Designing a minibinder against the capsule assembly protein Wzi

The target is Wzi from Candidatus Thermokryptus mobilis: MVYADLSFYPVKNLNFYGEFLIDDWQVSRQTKGDLEPNEYGFIVGLRYADLFKFLNVFGSQIQIEYTQVRNRTYNVADNRGYQKYLRFRRPIGHRLGNNFQSFELWISQWLFPGGGYRNSLNLTLNYKFVERGEGGIEKPFDEPWMAPEVTVEKGYKEKFPYGVVETTHRFGLNVFYFYSKNFNINFELYFSTYRNYKNQLGERHREFSFRIWFFFNFDKWYR

The starting minibinder is: SSEEYVQDQLDNGNVSPYTVLQALMDFVQEKMQEGDPDARDEVREILERAREYFQKHRDELGENFEVVQEIVDNFEDYVDRN

Computed backbone of the complex, before any changes:
């Protein structure tokens, strides 16, 4: 396994970043076993800060991130390899496993309408697009390149993502209202649409998710 | 990573303190969602560095200094609860 990351700032308020992992890579093509598709994943993204500073408005951020994790990445004879990756570094795509690609966008802004006296807001808009193929980390390891009809001369190719592809569009809104450390509210709203839901061809699904969190603290009564 | 980004901004201070607050919020949310119990001490250390950063940039924050420090206190309470 080979892992690398990078981060750089072409200008002060723009950050480009990437993470790359190679789990298995075939450099020889002499046997049918060598036809195993390469196992790798990567993240590339950017952050752009203070979008409206030319209007003397600060605290905005745009973040864009693209993730790809190839089929069978993290699949070993047992799942100890995945647990090892979690322990020493965060695995690329850890929530989605393998055999997917995704695009995610965040736009956020801090607002202080109270002029420094209570009533702070953080607003975040989120969009996520996911293409997730069949299988995953928990599926038994397969070797379709070892099938009798496959030869070293013809090679082995499979599409990405492999299998029936579930397509997801998720739209999100997060509002964090901060009155004080003793009273604040977090509101989350998500709407998702799915094609080929759970990798079943032609199945469609829609989800609506709503979460609200209140925090009340009476610690000033007991200080 | 979100951790590397927030550390860069705390060290270099090239963006506004309000954007640093955004980076800090993103980092705390990401780390607490991962559920790694060993991450709590790492997050607390970065929160302490953030308090020092916001103190150093008090003039730039102006009247928002106190509420920003309270927001950081809220992040620490969130870490302690989870």
């Amino acid at each position: 396994m080979v892992y690398a990351d990078l981060s750089f700032y072409p200008v002060k308020n723009l950050n480009f970043y990437g993470e790359f992992l190679i789990d298995d890579w075939q450099v020889s093509r002499q046997t049918k076993g060598d036809l195993e598709p390469n196992e790798y994943g990567f993240i590339v993204g950017l952050r752009y800060a203070d979008l409206f500073k030319f209007l003397n408005v600060f605290g905005s951020q745009i973040q864009i991130e693209y993730t790809q994790v190839r089929n069978r990445t993290y699949n070993v004879a047992d799942n100890r390899g995945y647990q090892k990756y979690l322990r020493f570094r965060r695995p690329i795509g850890h929530r989605l496993g393998n055999n997917f690609q995704s695009f995610e966008l965040w736009i956020s802004q801090w607002l202080f309408p109270g002029g420094g006296y209570r009533n702070s807001l953080n607003l975040t808009l989120n969009y996520k697009f996911v293409e997730r193929g069949e299988g995953g980390i928990e599926k038994p390891f397969d070797e379709p390149w070892m099938a009798p009809e496959v030869t070293v001369e013809k090679g082995y190719k499979e599409k990405f993502p492999y299998g029936v592809v579930e397509t997801t569009h998720r739209f999100g809104l997060n509002v964090f209202y901060f009155y004080s450390k003793n009273f604040n509210i977090n509101f989350e709203l998500y709407f998702s649409t799915y094609r080929n839901y759970k990798n079943q061809l032609g199945e469609r699904h829609r989800e609506f998710s709503f979460r609200i969190w209140f925090f009340f603290n009476f610690d000033k009564w007991y200080r | 990573s979100s951790e590397e980004y927030v550390q860069d901004q705390l060290d270099n201070g090239n963006v506004s303190p309000y954007t640093v607050l955004q980076a800090l919020m993103d980092f705390v949310q990401e780390k607490m969602q991962e559920g790694d119990p060993d991450a709590r001490d790492e997050v607390r250390e970065i929160l302490e560095r953030a308090r020092e950063y916001f103190q150093k940039h008090r003039d730039e924050l102006g009247e928002n200094f106190e509420v920003v420090q309270e927001i950081v206190d809220n992040f620490e309470d969130y870490v302690d609860r989870n």

Every structure and outcome below is a computed prediction, and none has been checked by experiment.

What does S1D+D8L+N64F do to the starting design? The mutant is expected to be a much weaker binder. Leucine gives up D8's hydrogen bond to target Y9. Phenylalanine at 64 keeps target F112 and reaches W110, but loses a hydrogen bond to the target's G116 backbone. The binder shifts, suggesting that these polar contacts help position it.

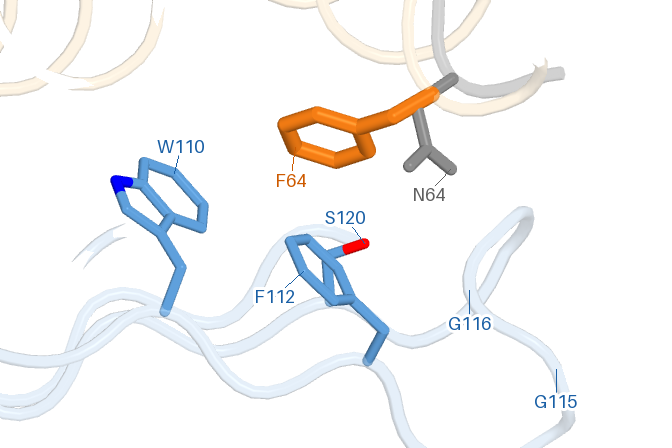
N64F near target W110, F112 and G116, with the old side chain gray, the new one orange and target residues blue. In every panel, a dashed line is a polar contact in that particular model; the discussion ignores those that don't recur across predictions.

How does N14T+S16W+R81K fare on the same starting design? Predicted binding is much weaker. Position 14 still meets target K12, but tryptophan loses serine's side-chain hydrogen bond to target D50, keeping only the backbone one. Lysine at 81 also lets go of target F215.

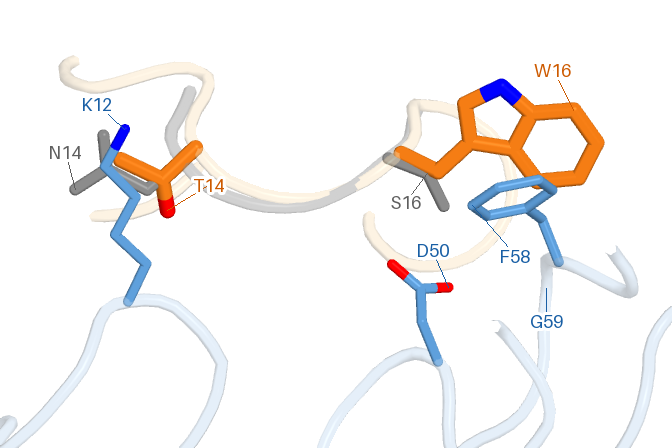
S16W and N14T beside target K12, D50 and F58.

What about Q9K+Y18K+T19Y? Expect a much weaker binder, with no reliable placement on the target. Originally, Q9 hydrogen-bonds to target Y9, Y18 rests against target F58 and F112, and T19 meets target A49 and D50. Lysine may suit that aromatic patch poorly, and tyrosine may crowd position 19.

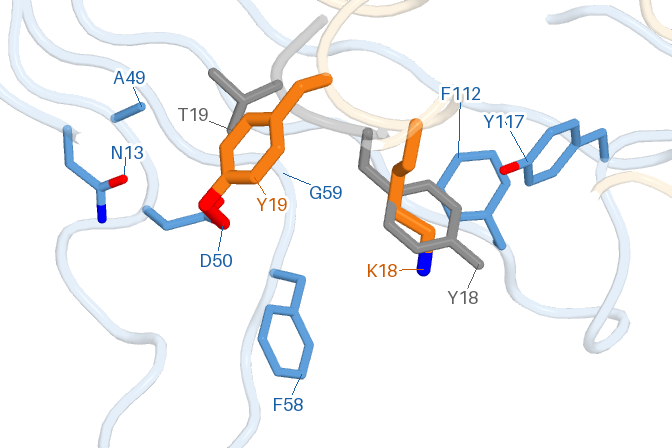
T19Y and Y18K with target A49, D50, F58 and F112.

And D8F+S16V+Y18V? This too is expected to bind far more weakly, and its position is uncertain. The new side chains cannot reproduce the hydrogen bonds from D8 to target Y9 or from S16 to target D50, and valine at 18 offers much less packing surface than a ring.

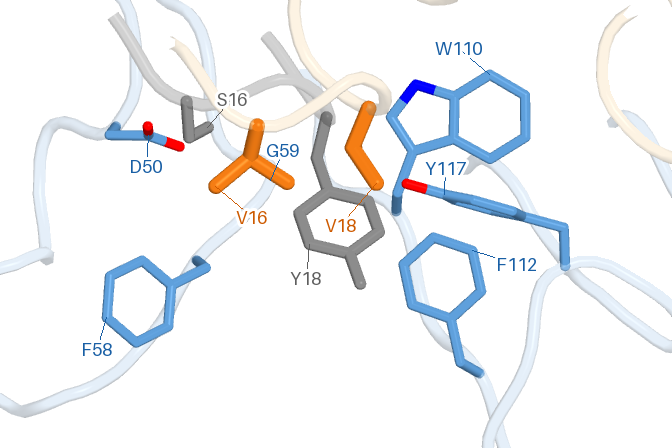
Y18V and S16V near target D50, F58 and F112.

What follows from E66D+E70D+N74M? The mutant is expected to be a stronger binder and becomes the working design. Where E66 had no lasting partner, aspartate forms a salt bridge with target R118. D70 rests on target K181, giving up a hydrogen bond to its backbone and contact with F178. Methionine extends position 74's packing from target F178 to K181 and N184, plausibly because it is longer and flexible. The credit cannot be divided among the three.

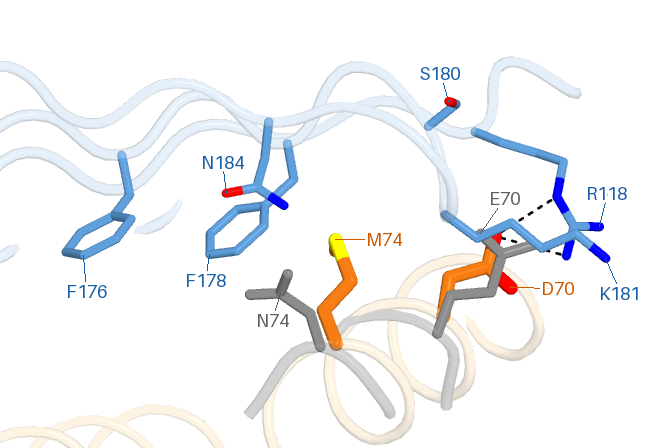
N74M and E70D among target R118, F178, K181 and N184.

How does Y5F+Q22I+D77L compare with this working design? It is expected to be a weaker binder. Phenylalanine preserves position 5's packing. Isoleucine packs too, but forfeits Q22's hydrogen bonds to target W110 and N122, while leucine at 77 trades a hydrogen bond to target N217 and a salt bridge to K220 for contact with F215. Added nonpolar contact apparently does not repay those losses.

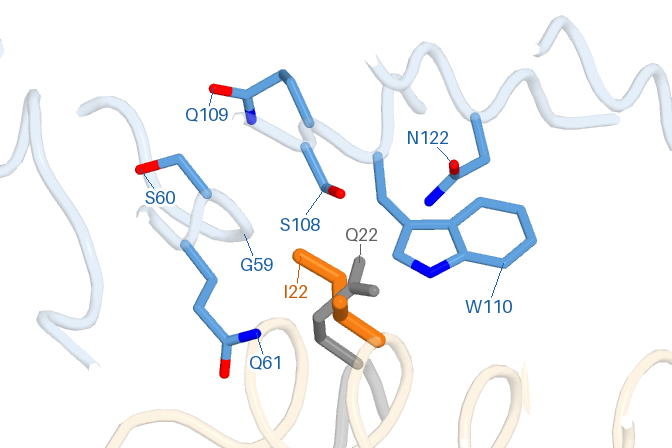
Q22I beside target Q61, S108, W110 and N122.

What happens with Q9R+L21Y+N64L? A much weaker binder is predicted, without a dependable bound structure. The replaced residues touch target Y9, W110 and F112, respectively. Arginine and tyrosine may be too large for their sites, but there are no new contacts to confirm it.

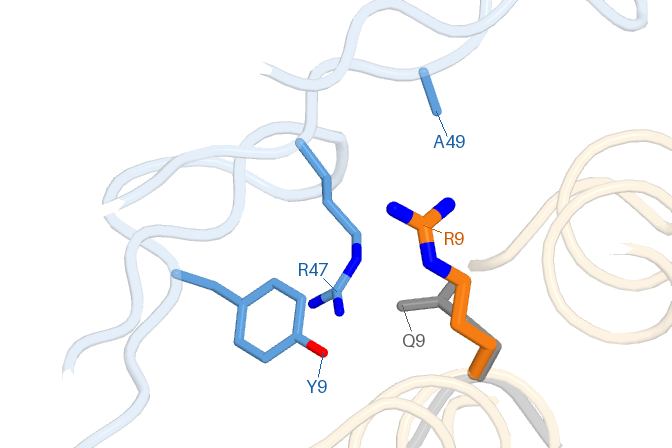
Q9R overlaid on the working design's pose, near target Y9, R47 and A49.

Where does N14Y+T19G+Q33D lead? To a binder expected to be stronger, so all three mutations join the working design. Loop position 14 leaves target K12 to pack against Y9 and make a backbone-to-backbone hydrogen bond with target N13. Glycine surrenders T19's hydrogen bond to target D50, but its small size may let the neighboring loop settle. Position 33 has no steady contact before or after.

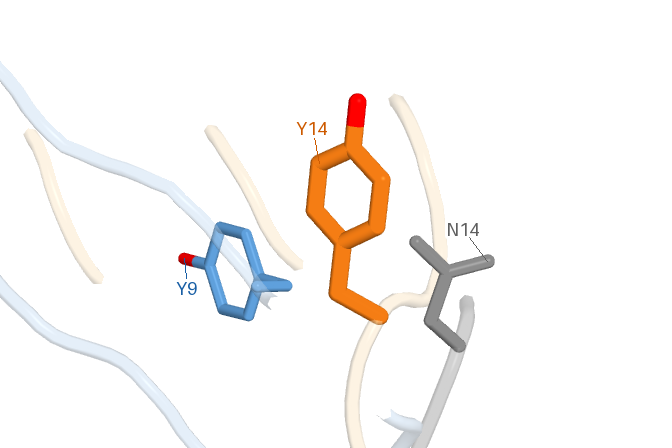
N14Y beside target Y9, with the unmutated binder overlaid on the mutant's pose.

What would you expect from S16T+D73Y+Y78N? Predicted binding is about the same, and the working design stays. Threonine retains a hydroxyl and the hydrogen bond to target D50, while position 73 remains off the interface. Asparagine loses most of Y78's contact with target N184 and F215, so that ring may be dispensable, or gains elsewhere may compensate.

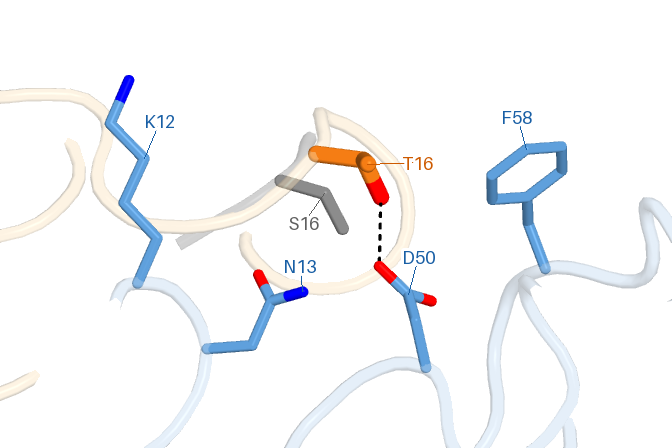
S16T with target N13, D50 and F58.

How about S1N+Y14D+Q29L? The mutant is expected to bind about equally well and is not kept. Aspartate exchanges Y14's contacts with target Y9 and N13 for a salt bridge to K12, perhaps a fair trade. Leucine at 29 lies against target F176 as glutamine did, and position 1 stays marginal.

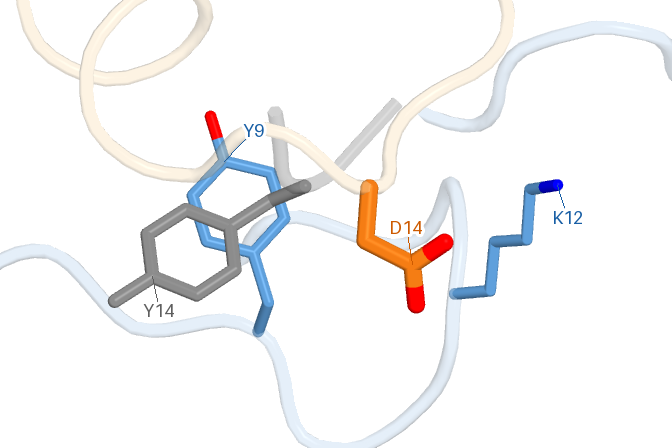
Y14D near target Y9 and K12.

What does Y5Q+S16Y+D66E bring? Much weaker predicted binding. Glutamine hydrogen-bonds to target R47 but loses Y5's packing against target Y9 and N15, and glutamate at 66 loses target R118. Tyrosine at 16 still bonds to target D50, yet its backbone bond to N13 disappears. The whole binder moves, possibly to accommodate that ring.

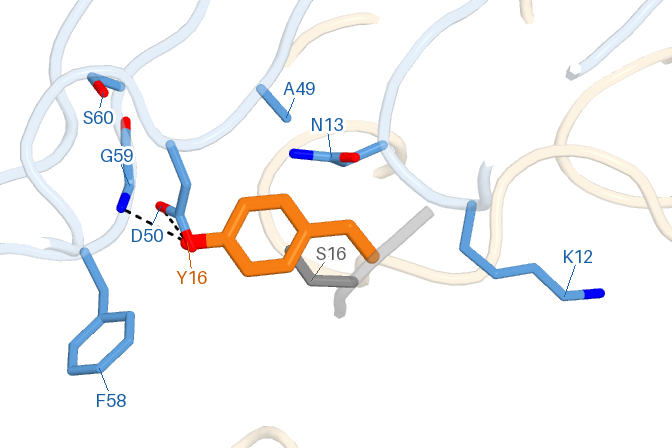
S16Y among target N13, A49, D50 and F58.

And if the mutations are S16T+L21E+R81A? The binder is expected to be far weaker, with no trustworthy arrangement on the target. S16T was tolerated in another combination, and R81 only grazes target F215. Suspicion therefore falls on L21E, which puts a charge where leucine packs against target W110.

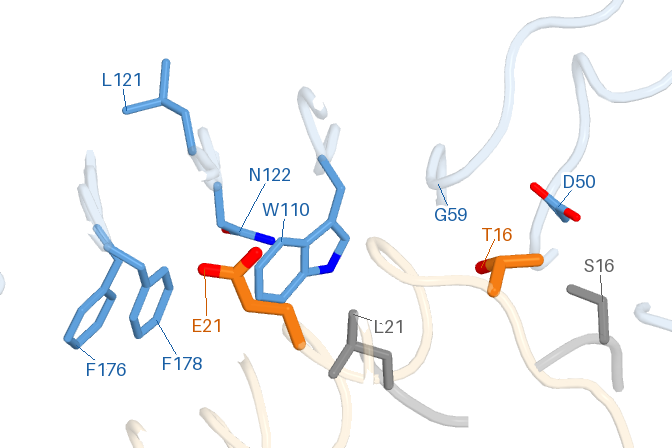
S16T and L21E overlaid on the working design's pose, near target D50, W110 and F178.

How does S16N+Q22L+Y78K turn out? It is predicted to be a weaker binder. Asparagine maintains hydrogen bonds to target N13 and D50, and lysine keeps one to target N184 while losing Y78's packing. Leucine at 22, like isoleucine earlier, cannot hydrogen-bond to target W110 and N122, which strengthens the case for a polar side chain there.

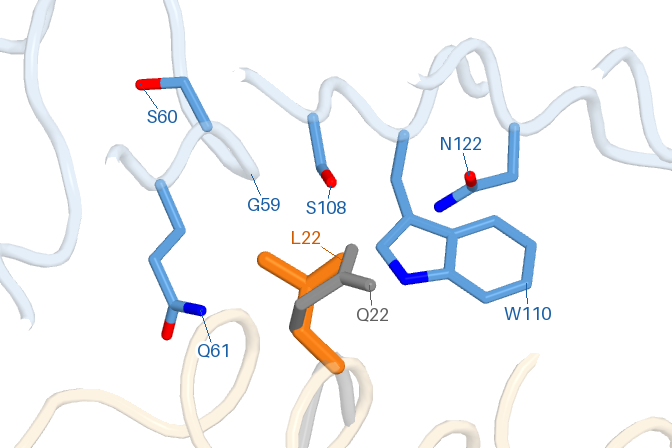
Q22L beside target Q61, W110 and N122.

What comes of Y14V+D26L+M74L? Expect a much weaker binder. Valine returns position 14 to target K12, and the binder loop loses both backbone hydrogen bonds to target N13. Leucine at 74 keeps target F178 and N184 while swapping K181 for F176, and position 26 still only brushes target Q61. The loop change is a plausible cause, though it is not isolated.

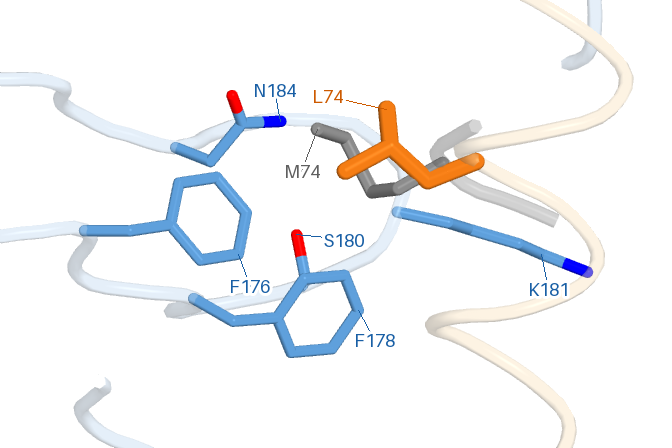
M74L among target F176, F178, K181 and N184.

What is the effect of V15Q+Q29T+D66L? Modelled binding weakens. Polar glutamine loses V15's packing against target N13 and A49, and the flanking binder residues lose their backbone bonds to N13. Threonine at 29 seems too short to reach target F176, which both glutamine and leucine touch. Leucine at 66 still meets target R118, but without a complementary charge.

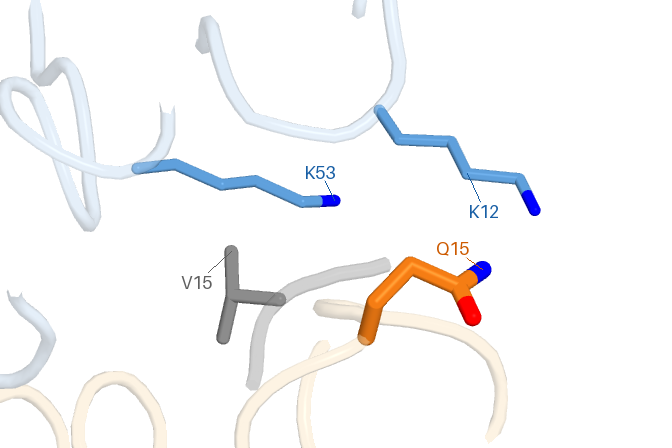
V15Q near target K12 and K53, with the unmutated binder overlaid on the mutant's pose.

Which way does G19E+M25K+Q29R go? Toward a weaker predicted binder. Glutamate adds contact with target A49 and Q61, and arginine leaves target F176 for W213 and a salt bridge with E188, though close to positive R211. Lysine at 25 loses target N122 and sets a charge against the rings of W110 and F176. Repulsion and the cost of shielding charges from water may outweigh the gains.

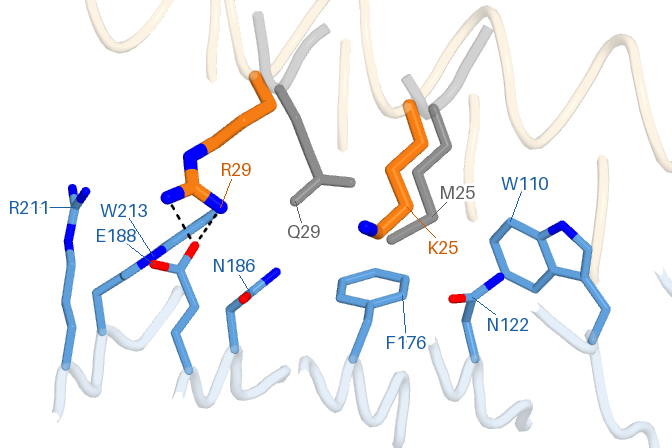
M25K and Q29R with target W110, F176, E188, R211 and W213.

What should we make of V15L+Y18N+I71A? It is expected to be a much weaker binder. Leucine preserves position 15's contacts, but asparagine keeps only target F58 from Y18's broad footprint, and alanine at 71 no longer reaches target W110 or F178. Uncovering these aromatic surfaces is the likely cost.

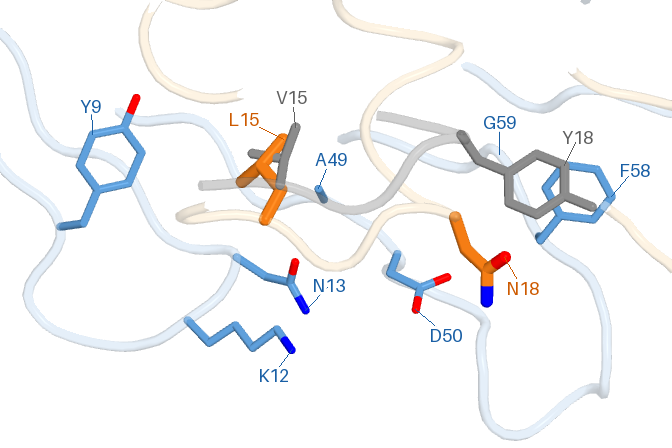
V15L and Y18N near target N13, A49, D50 and F58.

The best design overall carries E66D+E70D+N74M and N14Y+T19G+Q33D, and is expected to be a stronger binder than the start. Its sequence is: SSEEYVQDQLDNGYVSPYGVLQALMDFVQEKMDEGDPDARDEVREILERAREYFQKHRDELGENFDVVQDIVDMFEDYVDRN

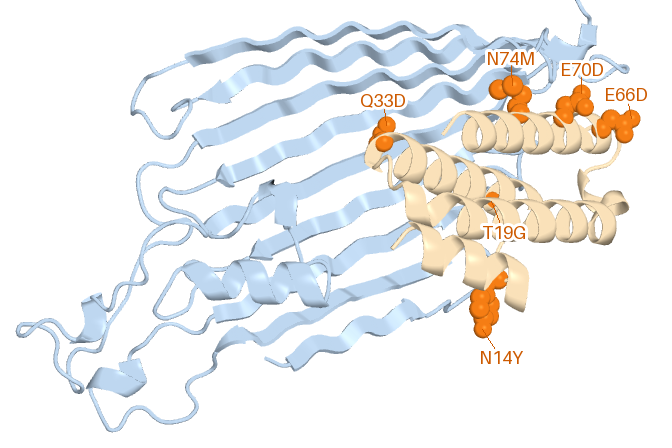
The whole final complex, with the target pale blue, the binder pale orange and side chains that differ from the start as orange spheres.

So what does Wzi want from a binder? Because the mutations come in groups, each preference is an inference. The predictions favor substantial aromatic or nonpolar side chains at binder Y18, L21, M25, I71 and M74, covering target F58, W110, F112, F176 and F178. Amid that packing, they favor glutamine at 22 for its hydrogen bonds to target W110 and N122.

Around this center, they favor a binder loop lying close to target N13 and D50, with nonpolar valine at 15, a small hydroxyl side chain at 16 and little bulk at nearby 19. Position 14 can offer tyrosine to target Y9 or, apparently, aspartate to target K12. A ring at binder position 5 suits target Y9 and R47, and aspartates at 66 and 70 suit target R118 and K181. The predictions argue against putting large rings at 16, shrinking 18 or 71, charging 21 or 25, and replacing hydrogen-bonding side chains at 8 or 22 with purely nonpolar ones.